# Side-chain replacements in a minibinder for an excinuclease ATPase subunit

The target is an excinuclease ATPase subunit: MKTVLRCGLVAAALLASGAVSAADELLTMPIDKALASPDAKSRINPNVKLLFGFNRLDGATDPKPFKTVKRVRRPVSQVPDSAMPTDADLCATVFVQAVQELQQRASQEGSNAVVEIHSNWKNDETASDATYVCAKGSAYIGVALKATVVKASGG

The starting minibinder is: QLLNSIIISNEDLERMMQLARQSGVPEAVREELERLYDIASDLDNEAFAQFEQLFMQYLPEDYRRMQ

Predicted structure:
């Protein structure tokens, strides 16, 4: 006889069952607001054309695909909330620097336009001529863009 | 304009992983950095944050040189 059994102990409760996956939150942000920012005015090269969404240039040549990803660390709150950048401010900053990088690639290729600029976070391509996708994590905000660098014809 | 904080590219992430591969960190640390690198390269901010924390812990001087 014996019977001892113990219990089915739930020592298997070592599962971290309270852990919630911290998936990025996808924000839809306006392109025109980002490009109107003071940061864009200082960074964006006016001599390299920018076309968003499905927009292309007729007669353009020498197409080359490029991708860029930019991230910024979300600031730790060490100042009053009124001094903290908003999510929109951080999104615009990384978007503008991603667009600037695409312009730099165009210049490096001897090109003068970047067309079909669209969002590509997690390889989920979304084309819009009005909005971009901004991915918000717990510590970082990121933007991923895809585009084609071209030589505009006839200038 | 706190928005002039460090902006990090995927090229920066790739460079950090290359430095970690050439470093003398313990193999378990390198393997975890590789795992996080693969996920962060697939555009995941949480994995990127974890990669950065672990990189700074074991390779703080290399991290500072990239700032």
């Amino acid at each position: 006889m014996k019977t001892v059994l113990r219990c089915g102990l739930v020592a298997a409760a070592l599962l971290a069952s309270g852990a919630v996956s911290a998936a990025d939150e996808l924000l839809t942000m306006p392109i025109d607001k980002a490009l109107a920012s003071p940061d864009a005015k200082s960074r964006i090269n006016p001599n390299v054309k920018l076309l968003f969404g499905f927009n292309r240039l007729d007669g353009a040549t020498d197409p080359k695909p490029f991708k860029t990803v930019k991230r910024v660390r979300r600031p730790v709150s060490q100042v009053p909330d009124s001094a903290m950048p908003t999510d929109a401010d951080l999104c615009a900053t990384v978007f503008v620097q991603a667009v600037q990088e695409l312009q730099q690639r165009a210049s490096q290729e001897g090109s003068n336009a970047v067309v079909e600029i669209h969002s590509n976070w997690k390889n989920d391509e979304t084309a819009s001529d009005a909005t971009y996708v901004c991915a918000k994590g717990s510590a970082y905000i990121g933007v991923a863009l895809k585009a084609t660098v071209v030589k505009a014809s006839g200038g | 304009q706190l928005l002039n904080s460090i902006i990090i590219s995927n090229e920066d992430l790739e460079r950090m992983m290359q430095l970690a591969r050439q470093s003398g960190v313990p193999e378990a640390v390198r393997e975890e950095l590789e795992r996080l690198y693969d996920i962060a390269s697939d555009l995941d901010n949480e994995a990127f944050a974890q990669f950065e924390q672990l990189f700074m812990q074991y390779l703080p001087e290399d991290y500072r040189r990239m700032q």

Every structure and binding outcome here is computed rather than measured.

## Tyrosine in place of Ile8

How does tyrosine in place of Ile8, in the binder's opening loop, affect binding?

Result: Favourably; predicted binding improves on the starting design.

Both residues make a backbone-to-backbone hydrogen bond with target Arg71 and rest against target Tyr140. An aromatic ring may suit that neighbour better, though the unchanged partners leave the reason open. Elsewhere, binder Ile39 and Glu46 pick up contact with target Val20. This design becomes the incumbent, the best so far and the base for further replacements.

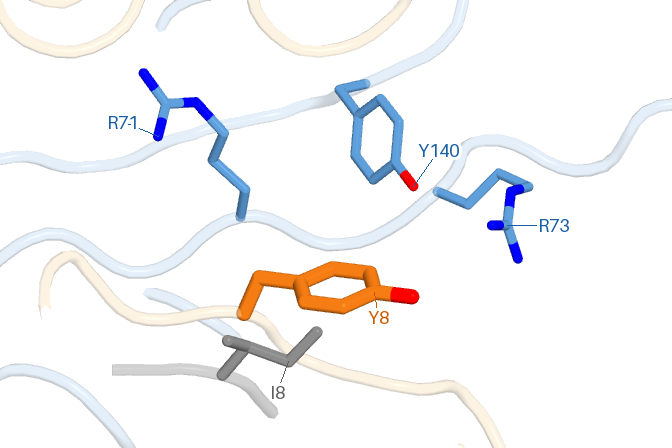
Tyrosine in place of Ile8 near target Arg71, Arg73 and Tyr140, with the old side chain gray, the new one orange and target residues blue. Here and below, any dashes link polar atoms that lie close in one sampled model; the text follows the consensus of the predictions, so the two can differ.

## Asparagine in place of Ile7

Does asparagine in place of Ile7, next door in the loop, give the target a stronger partner than the incumbent?

Result: No, a far weaker one is predicted.

Isoleucine nestles among target Lys70, Val72, Val94 and Gln97. Asparagine trades all that for a hydrogen bond to Gln97, and binder Glu46 leaves target Val20. The polar bond probably cannot repay the lost hydrophobic packing, so Ile7 stays.

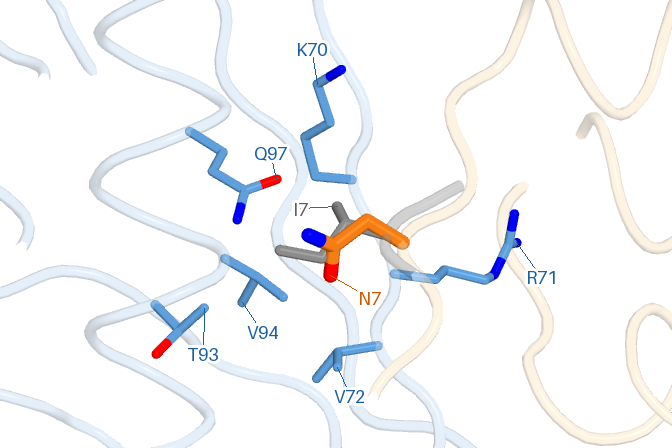
Asparagine in place of Ile7, beside target Lys70, Val72, Val94 and Gln97.

## Leucine in place of Ala28

Is leucine in place of Ala28, in the binder's second helix, an improvement or a regression?

Result: Neither; its modelled binding is on par with the incumbent's.

Alanine has no lasting contact with the target, while the longer leucine reaches target Arg6. That contact lies outside the main site and seems to add little. Ala28 is kept.

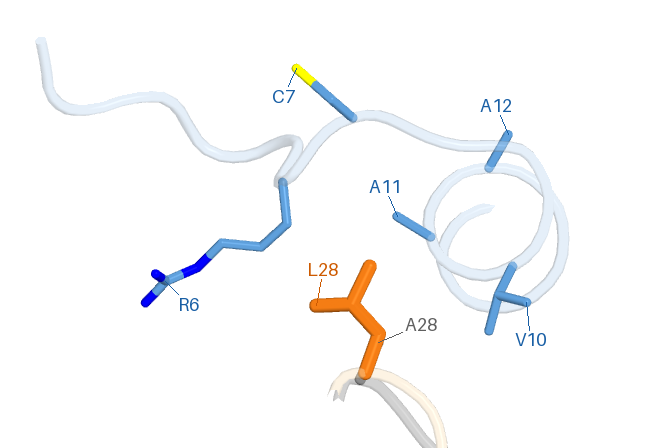
Leucine in place of Ala28, near target Arg6, Cys7 and Val10.

## Lysine in place of Asn45

Would lysine in place of Asn45, in the binder's third helix, make a stronger or a weaker candidate?

Result: Much weaker, the prediction suggests.

Asn45 hydrogen-bonds to target Asp24 and Arg71 and to the backbones of target Ala135 and Tyr140. Its own backbone also bonds to Asp24, and it fits against target Asp24, Trp121 and Tyr140. The lysine design cannot be placed reliably, so its contacts are unknown. A long, positive side chain plausibly fits this polar niche poorly, and Asn45 remains.

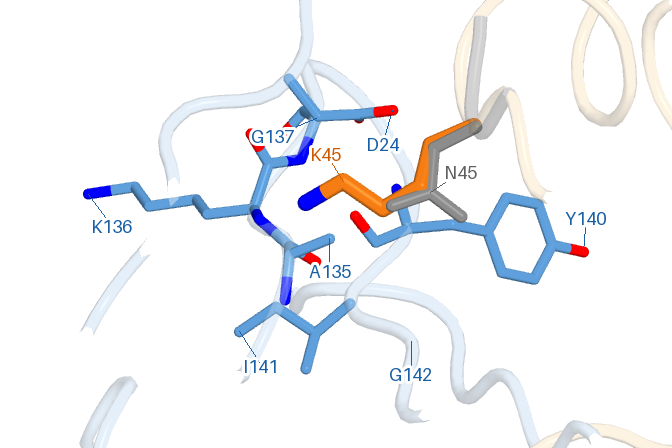
Lysine in place of Asn45, laid onto the earlier design's pose near target Asp24, Ala135 and Tyr140.

## Tyrosine in place of Asn45

Does tyrosine in place of Asn45 make the binder hold the target better?

Result: No, computed binding is far worse.

Again, no trustworthy bound arrangement emerges. Tyrosine can form hydrogen bonds, but its hydroxyl sits beyond a bulky ring and is unlikely to reproduce the compact amide's links to target Asp24, Arg71 and the nearby backbone. The incumbent stands.

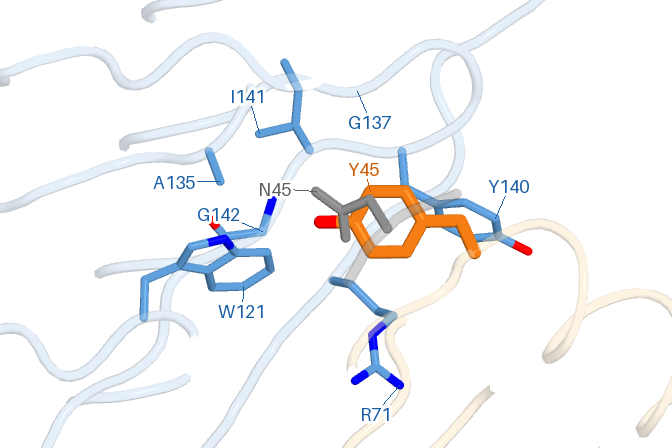
Tyrosine in place of Asn45, with target Arg71, Trp121, Ala135 and Tyr140.

## Glycine in place of Glu52

Is the design with glycine in place of Glu52, further along the third helix, predicted to bind more strongly?

Result: No, predicted binding is comparable.

Glutamate forms a salt bridge with target Arg73 and both hydrogen-bonds to and leans on target Tyr140. Glycine keeps none of this. These attractive-looking contacts apparently contribute little overall, perhaps because water competes well for the charged groups. The incumbent keeps Glu52.

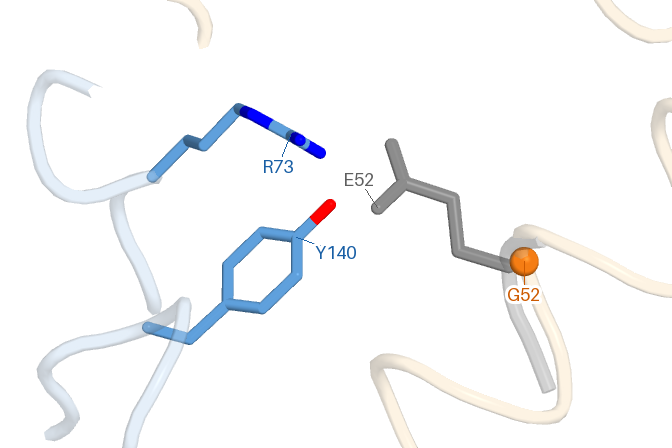
Glycine in place of Glu52, opposite target Arg73 and Tyr140.

## Tyrosine in place of Ile7

What does tyrosine in place of Ile7 do to binding?

Result: Predicted binding suffers badly.

The ring still meets target Val72, Val94 and Gln97, and adds Thr93, but loses Lys70. Binder Ile6 gains a backbone hydrogen bond with target Arg73, while binder Ile39 and Glu46 leave target Val20. These shifts suggest that the ring fits only by rearranging its surroundings. Ile7 is retained.

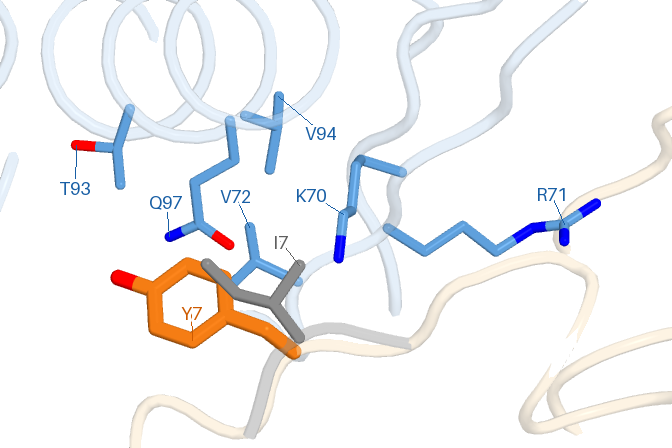
Tyrosine in place of Ile7, among target Lys70, Val72, Thr93, Val94 and Gln97.

## Phenylalanine in place of Asp44

Could phenylalanine in place of Asp44, in the loop before the binder's third helix, give the target a stronger partner?

Result: No, a much weaker one is expected.

Aspartate sits near the like charge of target Asp24 but forms a salt bridge with target Lys122. Phenylalanine removes the charge behind both effects, and the design finds no dependable placement. The lost bridge, the added bulk or a disturbed helix start could each be responsible. Asp44 stays.

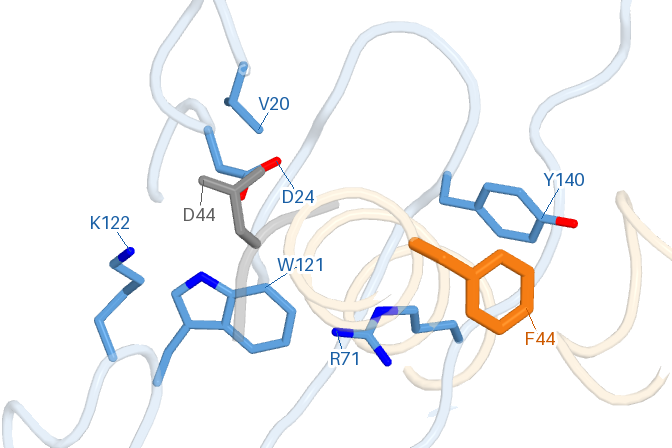
Phenylalanine in place of Asp44, laid onto the earlier design's pose near target Asp24, Trp121 and Lys122.

## Methionine in place of Ile7

Is methionine in place of Ile7 a step forward or back from the incumbent?

Result: A step back in modelled binding.

Methionine keeps target Lys70, Val72, Val94 and Gln97 and also reaches Arg71 and Thr93, while binder Glu46 loses target Val20. Touching more residues need not mean fitting better: a flexible chain may be costlier to hold still than branched isoleucine. The replacement is dropped.

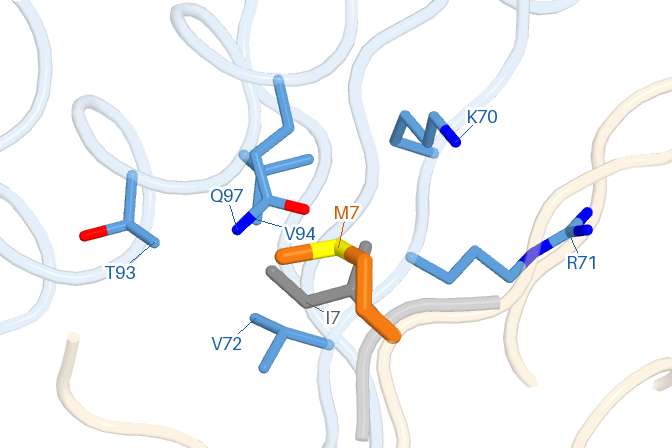
Methionine in place of Ile7, with target Lys70, Arg71, Val72, Thr93, Val94 and Gln97.

## Valine in place of Glu46

Would valine in place of Glu46, in the third helix, yield a stronger or a weaker binder?

Result: Weaker, according to the prediction.

Glutamate hydrogen-bonds to target Ser138 and lies against target Val20. Valine only grazes target Ser21, Ala22 and Asp24, and binder Ile39 also parts from Val20. The short, nonpolar side chain probably lacks both the reach and the chemistry for this spot. Glu46 remains.

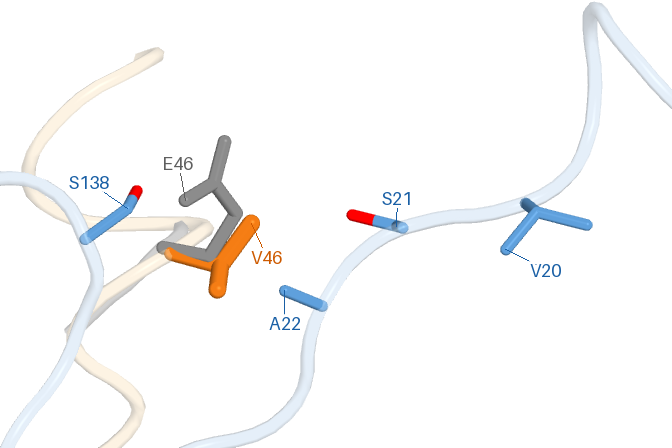
Valine in place of Glu46, near target Val20, Ser21, Ala22 and Ser138.

## Phenylalanine in place of Ile7

Does phenylalanine in place of Ile7 help the binder bind?

Result: No, computed binding falls sharply.

The ring touches target Val72, Thr93 and Gln97 but gives up Lys70 and Val94. New contacts elsewhere do not rescue it: binder Ser9 meets target Lys70, binder Leu43 meets target Ala144, and binder Asn10 forms a backbone hydrogen bond with target Val69. As with tyrosine, shape seems to be the problem. Ile7 stays.

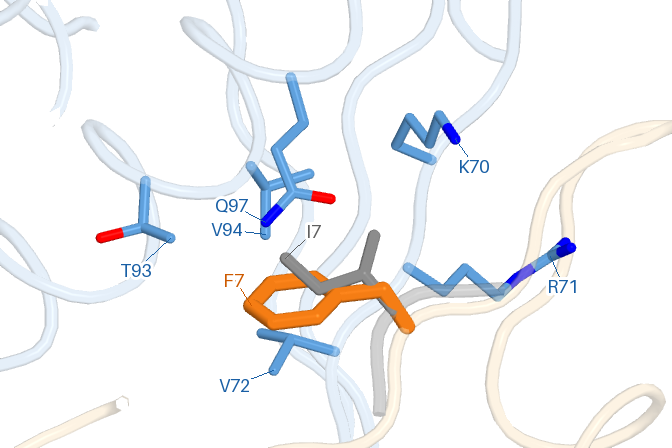
Phenylalanine in place of Ile7, beside target Val72, Thr93 and Gln97.

## Threonine in place of Ile39

Is threonine in place of Ile39, in the second helix, predicted to strengthen binding?

Result: No, the two designs are predicted to bind comparably.

Isoleucine's contact with target Val20 disappears, and threonine finds no consistent partner. Binder Glu46 also loses Val20, and binder Asp44 loses its salt bridge to target Lys122. Both interactions therefore look dispensable, which hints that phenylalanine at binder position 44 disrupts more than a charge pair. Ile39 is kept.

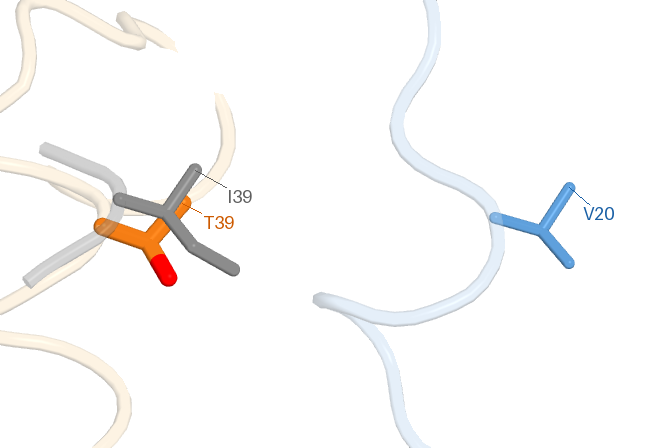
Threonine in place of Ile39, near target Val20.

## Glutamine in place of Asn45

What is the effect of glutamine in place of Asn45?

Result: Strongly unfavourable for predicted binding.

Glutamine still lies against target Trp121 and Tyr140 and bonds to the latter's backbone, but the hydrogen bonds to target Asp24, Arg71 and Ala135 vanish. Binder Leu43 loses its backbone bond to Trp121, and binder Ile39 and Asp44 draw away from target Val20 and Asp24, respectively. The same amide, set one carbon further out, apparently no longer lines up with its partners. Asn45 stays.

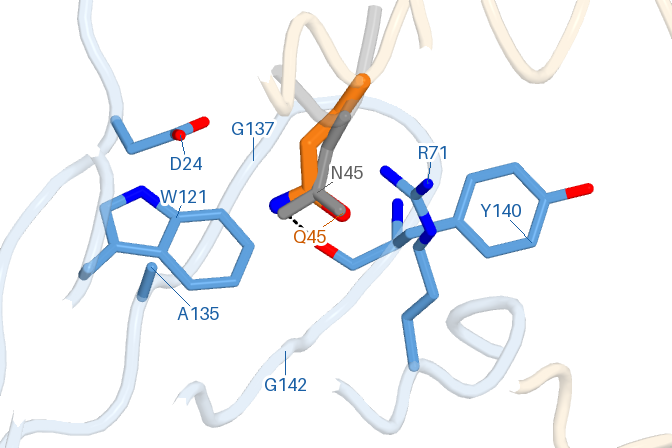
Glutamine in place of Asn45, among target Asp24, Arg71, Trp121, Ala135 and Tyr140.

## Glutamine in place of Ile7

Does glutamine in place of Ile7 offer the target a stronger partner than the incumbent?

Result: No, the modelled partner is far weaker.

Glutamine hydrogen-bonds to target Gln97 and still touches Val72, but lets go of Lys70 and Val94. Binder Ile39 and Glu46 also leave target Val20. As with asparagine, an amide seems a poor substitute for snug nonpolar contact. The incumbent is unchanged.

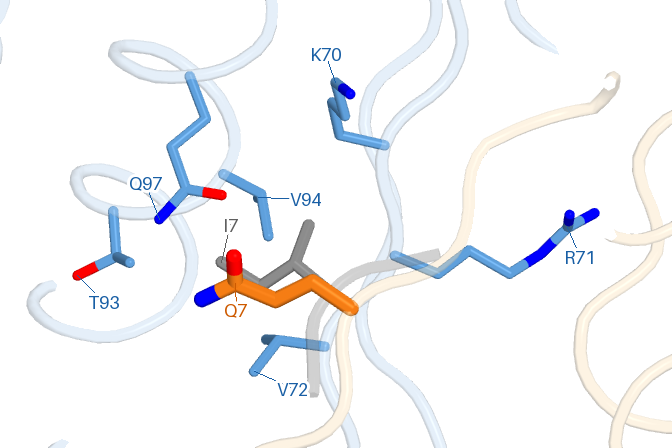
Glutamine in place of Ile7, with target Lys70, Val72, Val94 and Gln97.

## Alanine in place of Leu43

Is alanine in place of Leu43, in the loop between the binder's second and third helices, an improvement or a regression?

Result: Neither; computed binding is on par.

Leucine touches target Val69, Trp121 and Lys122, and its backbone bonds to Trp121. Alanine keeps only the packing with Val69 and Trp121. Binder Asp42 gains a backbone hydrogen bond with target Lys122, while binder Asn45 loses its bond to target Arg71 and the contacts with target Val20 lapse. Leucine's bulk seems unnecessary, but with no gain, the incumbent stands.

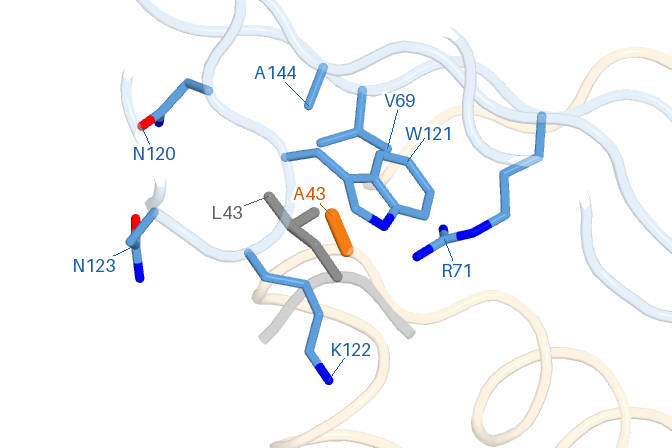
Alanine in place of Leu43, near target Val69, Trp121 and Lys122.

## Glycine in place of Leu43

Would glycine in place of Leu43 make a stronger or a weaker candidate?

Result: Stronger, the prediction suggests.

Glycine gives up leucine's packing and only brushes target Val69, Arg71, Trp121 and Lys122. The gains appear elsewhere: binder Asp42 forms a salt bridge with target Lys67, binder Ser9 meets target Lys70, and binder Asn10 pairs its backbone with that of target Val69. Binder Ile39 loses target Val20.

Since alanine brings no benefit, glycine's backbone freedom or its complete lack of a side chain may be what lets the neighbours settle. This design, carrying Tyr8 and Gly43, becomes the incumbent.

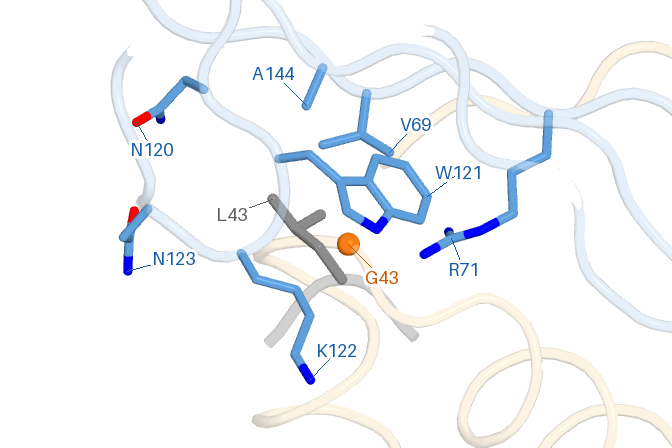
Glycine in place of Leu43, with target Val69, Arg71, Trp121 and Lys122.

## Glutamate in place of Ile7

Does glutamate in place of Ile7 make the new incumbent bind better?

Result: No, it is predicted to bind worse.

Isoleucine here rests against target Lys70, Val72 and Gln97. Glutamate offers only a hydrogen bond to Gln97, with no salt bridge to Lys70 despite their opposite charges. Lost packing is again the likely cost, and Ile7 stays.

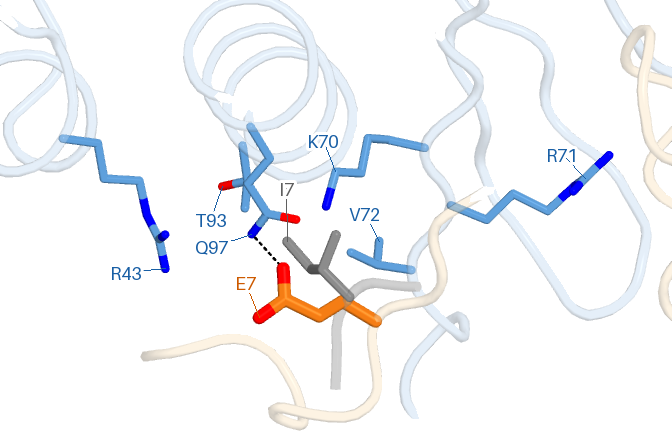
Glutamate in place of Ile7, near target Arg43, Lys70, Val72 and Gln97.

## Tyrosine in place of Phe48

Is the design with tyrosine in place of Phe48, in the third helix, expected to bind more strongly?

Result: No, its predicted binding is comparable.

Either ring lies against target Arg71 and Tyr140. That arginine also gains contact with binder Tyr8 and a hydrogen bond to the backbone of binder Gly43, without evident benefit. The added hydroxyl makes no hydrogen bond to the target, so the shared ring presumably does the work. Phe48 is kept.

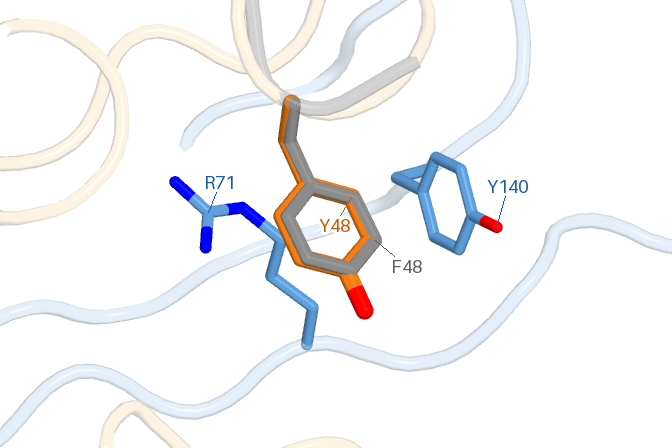
Tyrosine in place of Phe48 beside target Arg71 and Tyr140, with the old binder laid onto the new pose.

## The resulting design

The best design overall has tyrosine in place of Ile8 and glycine in place of Leu43. It is predicted to bind far better than the start, and its interface is modelled with confidence.

Its sequence is: QLLNSIIYSNEDLERMMQLARQSGVPEAVREELERLYDIASDGDNEAFAQFEQLFMQYLPEDYRRMQ

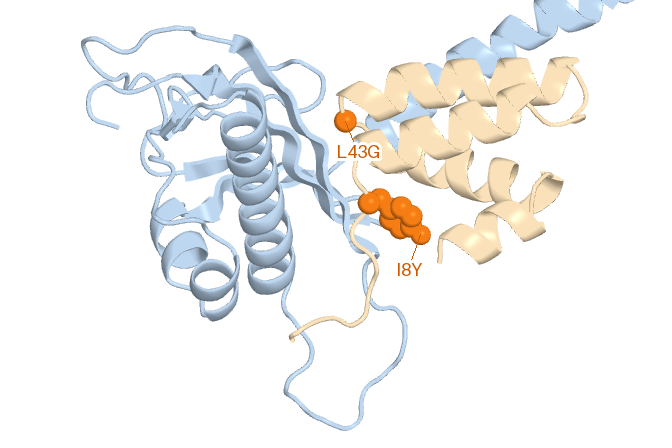
The whole final complex, with the target pale blue, the binder pale orange and the replacements at binder positions 8 and 43 as orange spheres.

## What this target wants from a binder

The predictions favour two anchors. The first is the binder's opening stretch, where Tyr8 and Asn10 pair their backbones with target Arg71 and Val69, and Ile7 fits against target Lys70, Val72 and Gln97. Position 7 does best with compact, branched, nonpolar isoleucine: methionine and glutamate fare worse, and amides and aromatic rings far worse. At position 8, tyrosine is preferred to isoleucine beside target Tyr140.

The second anchor is binder Asn45, whose short amide fits a hydrogen-bond network spanning target Asp24, Arg71, Ala135 and Tyr140. Around it on the binder, the predictions favour glycine at 43, aspartate over phenylalanine at 44, and glutamate over valine at 46, where it reaches target Ser138. Either phenylalanine or tyrosine serves at 48, and the replacements tried at 28, 39 and 52 make little difference.

Above all, the predictions argue against enlarging binder Asn45, putting a bulky ring at position 44, or trading Ile7's close fit for a hydrogen bond or a wider reach.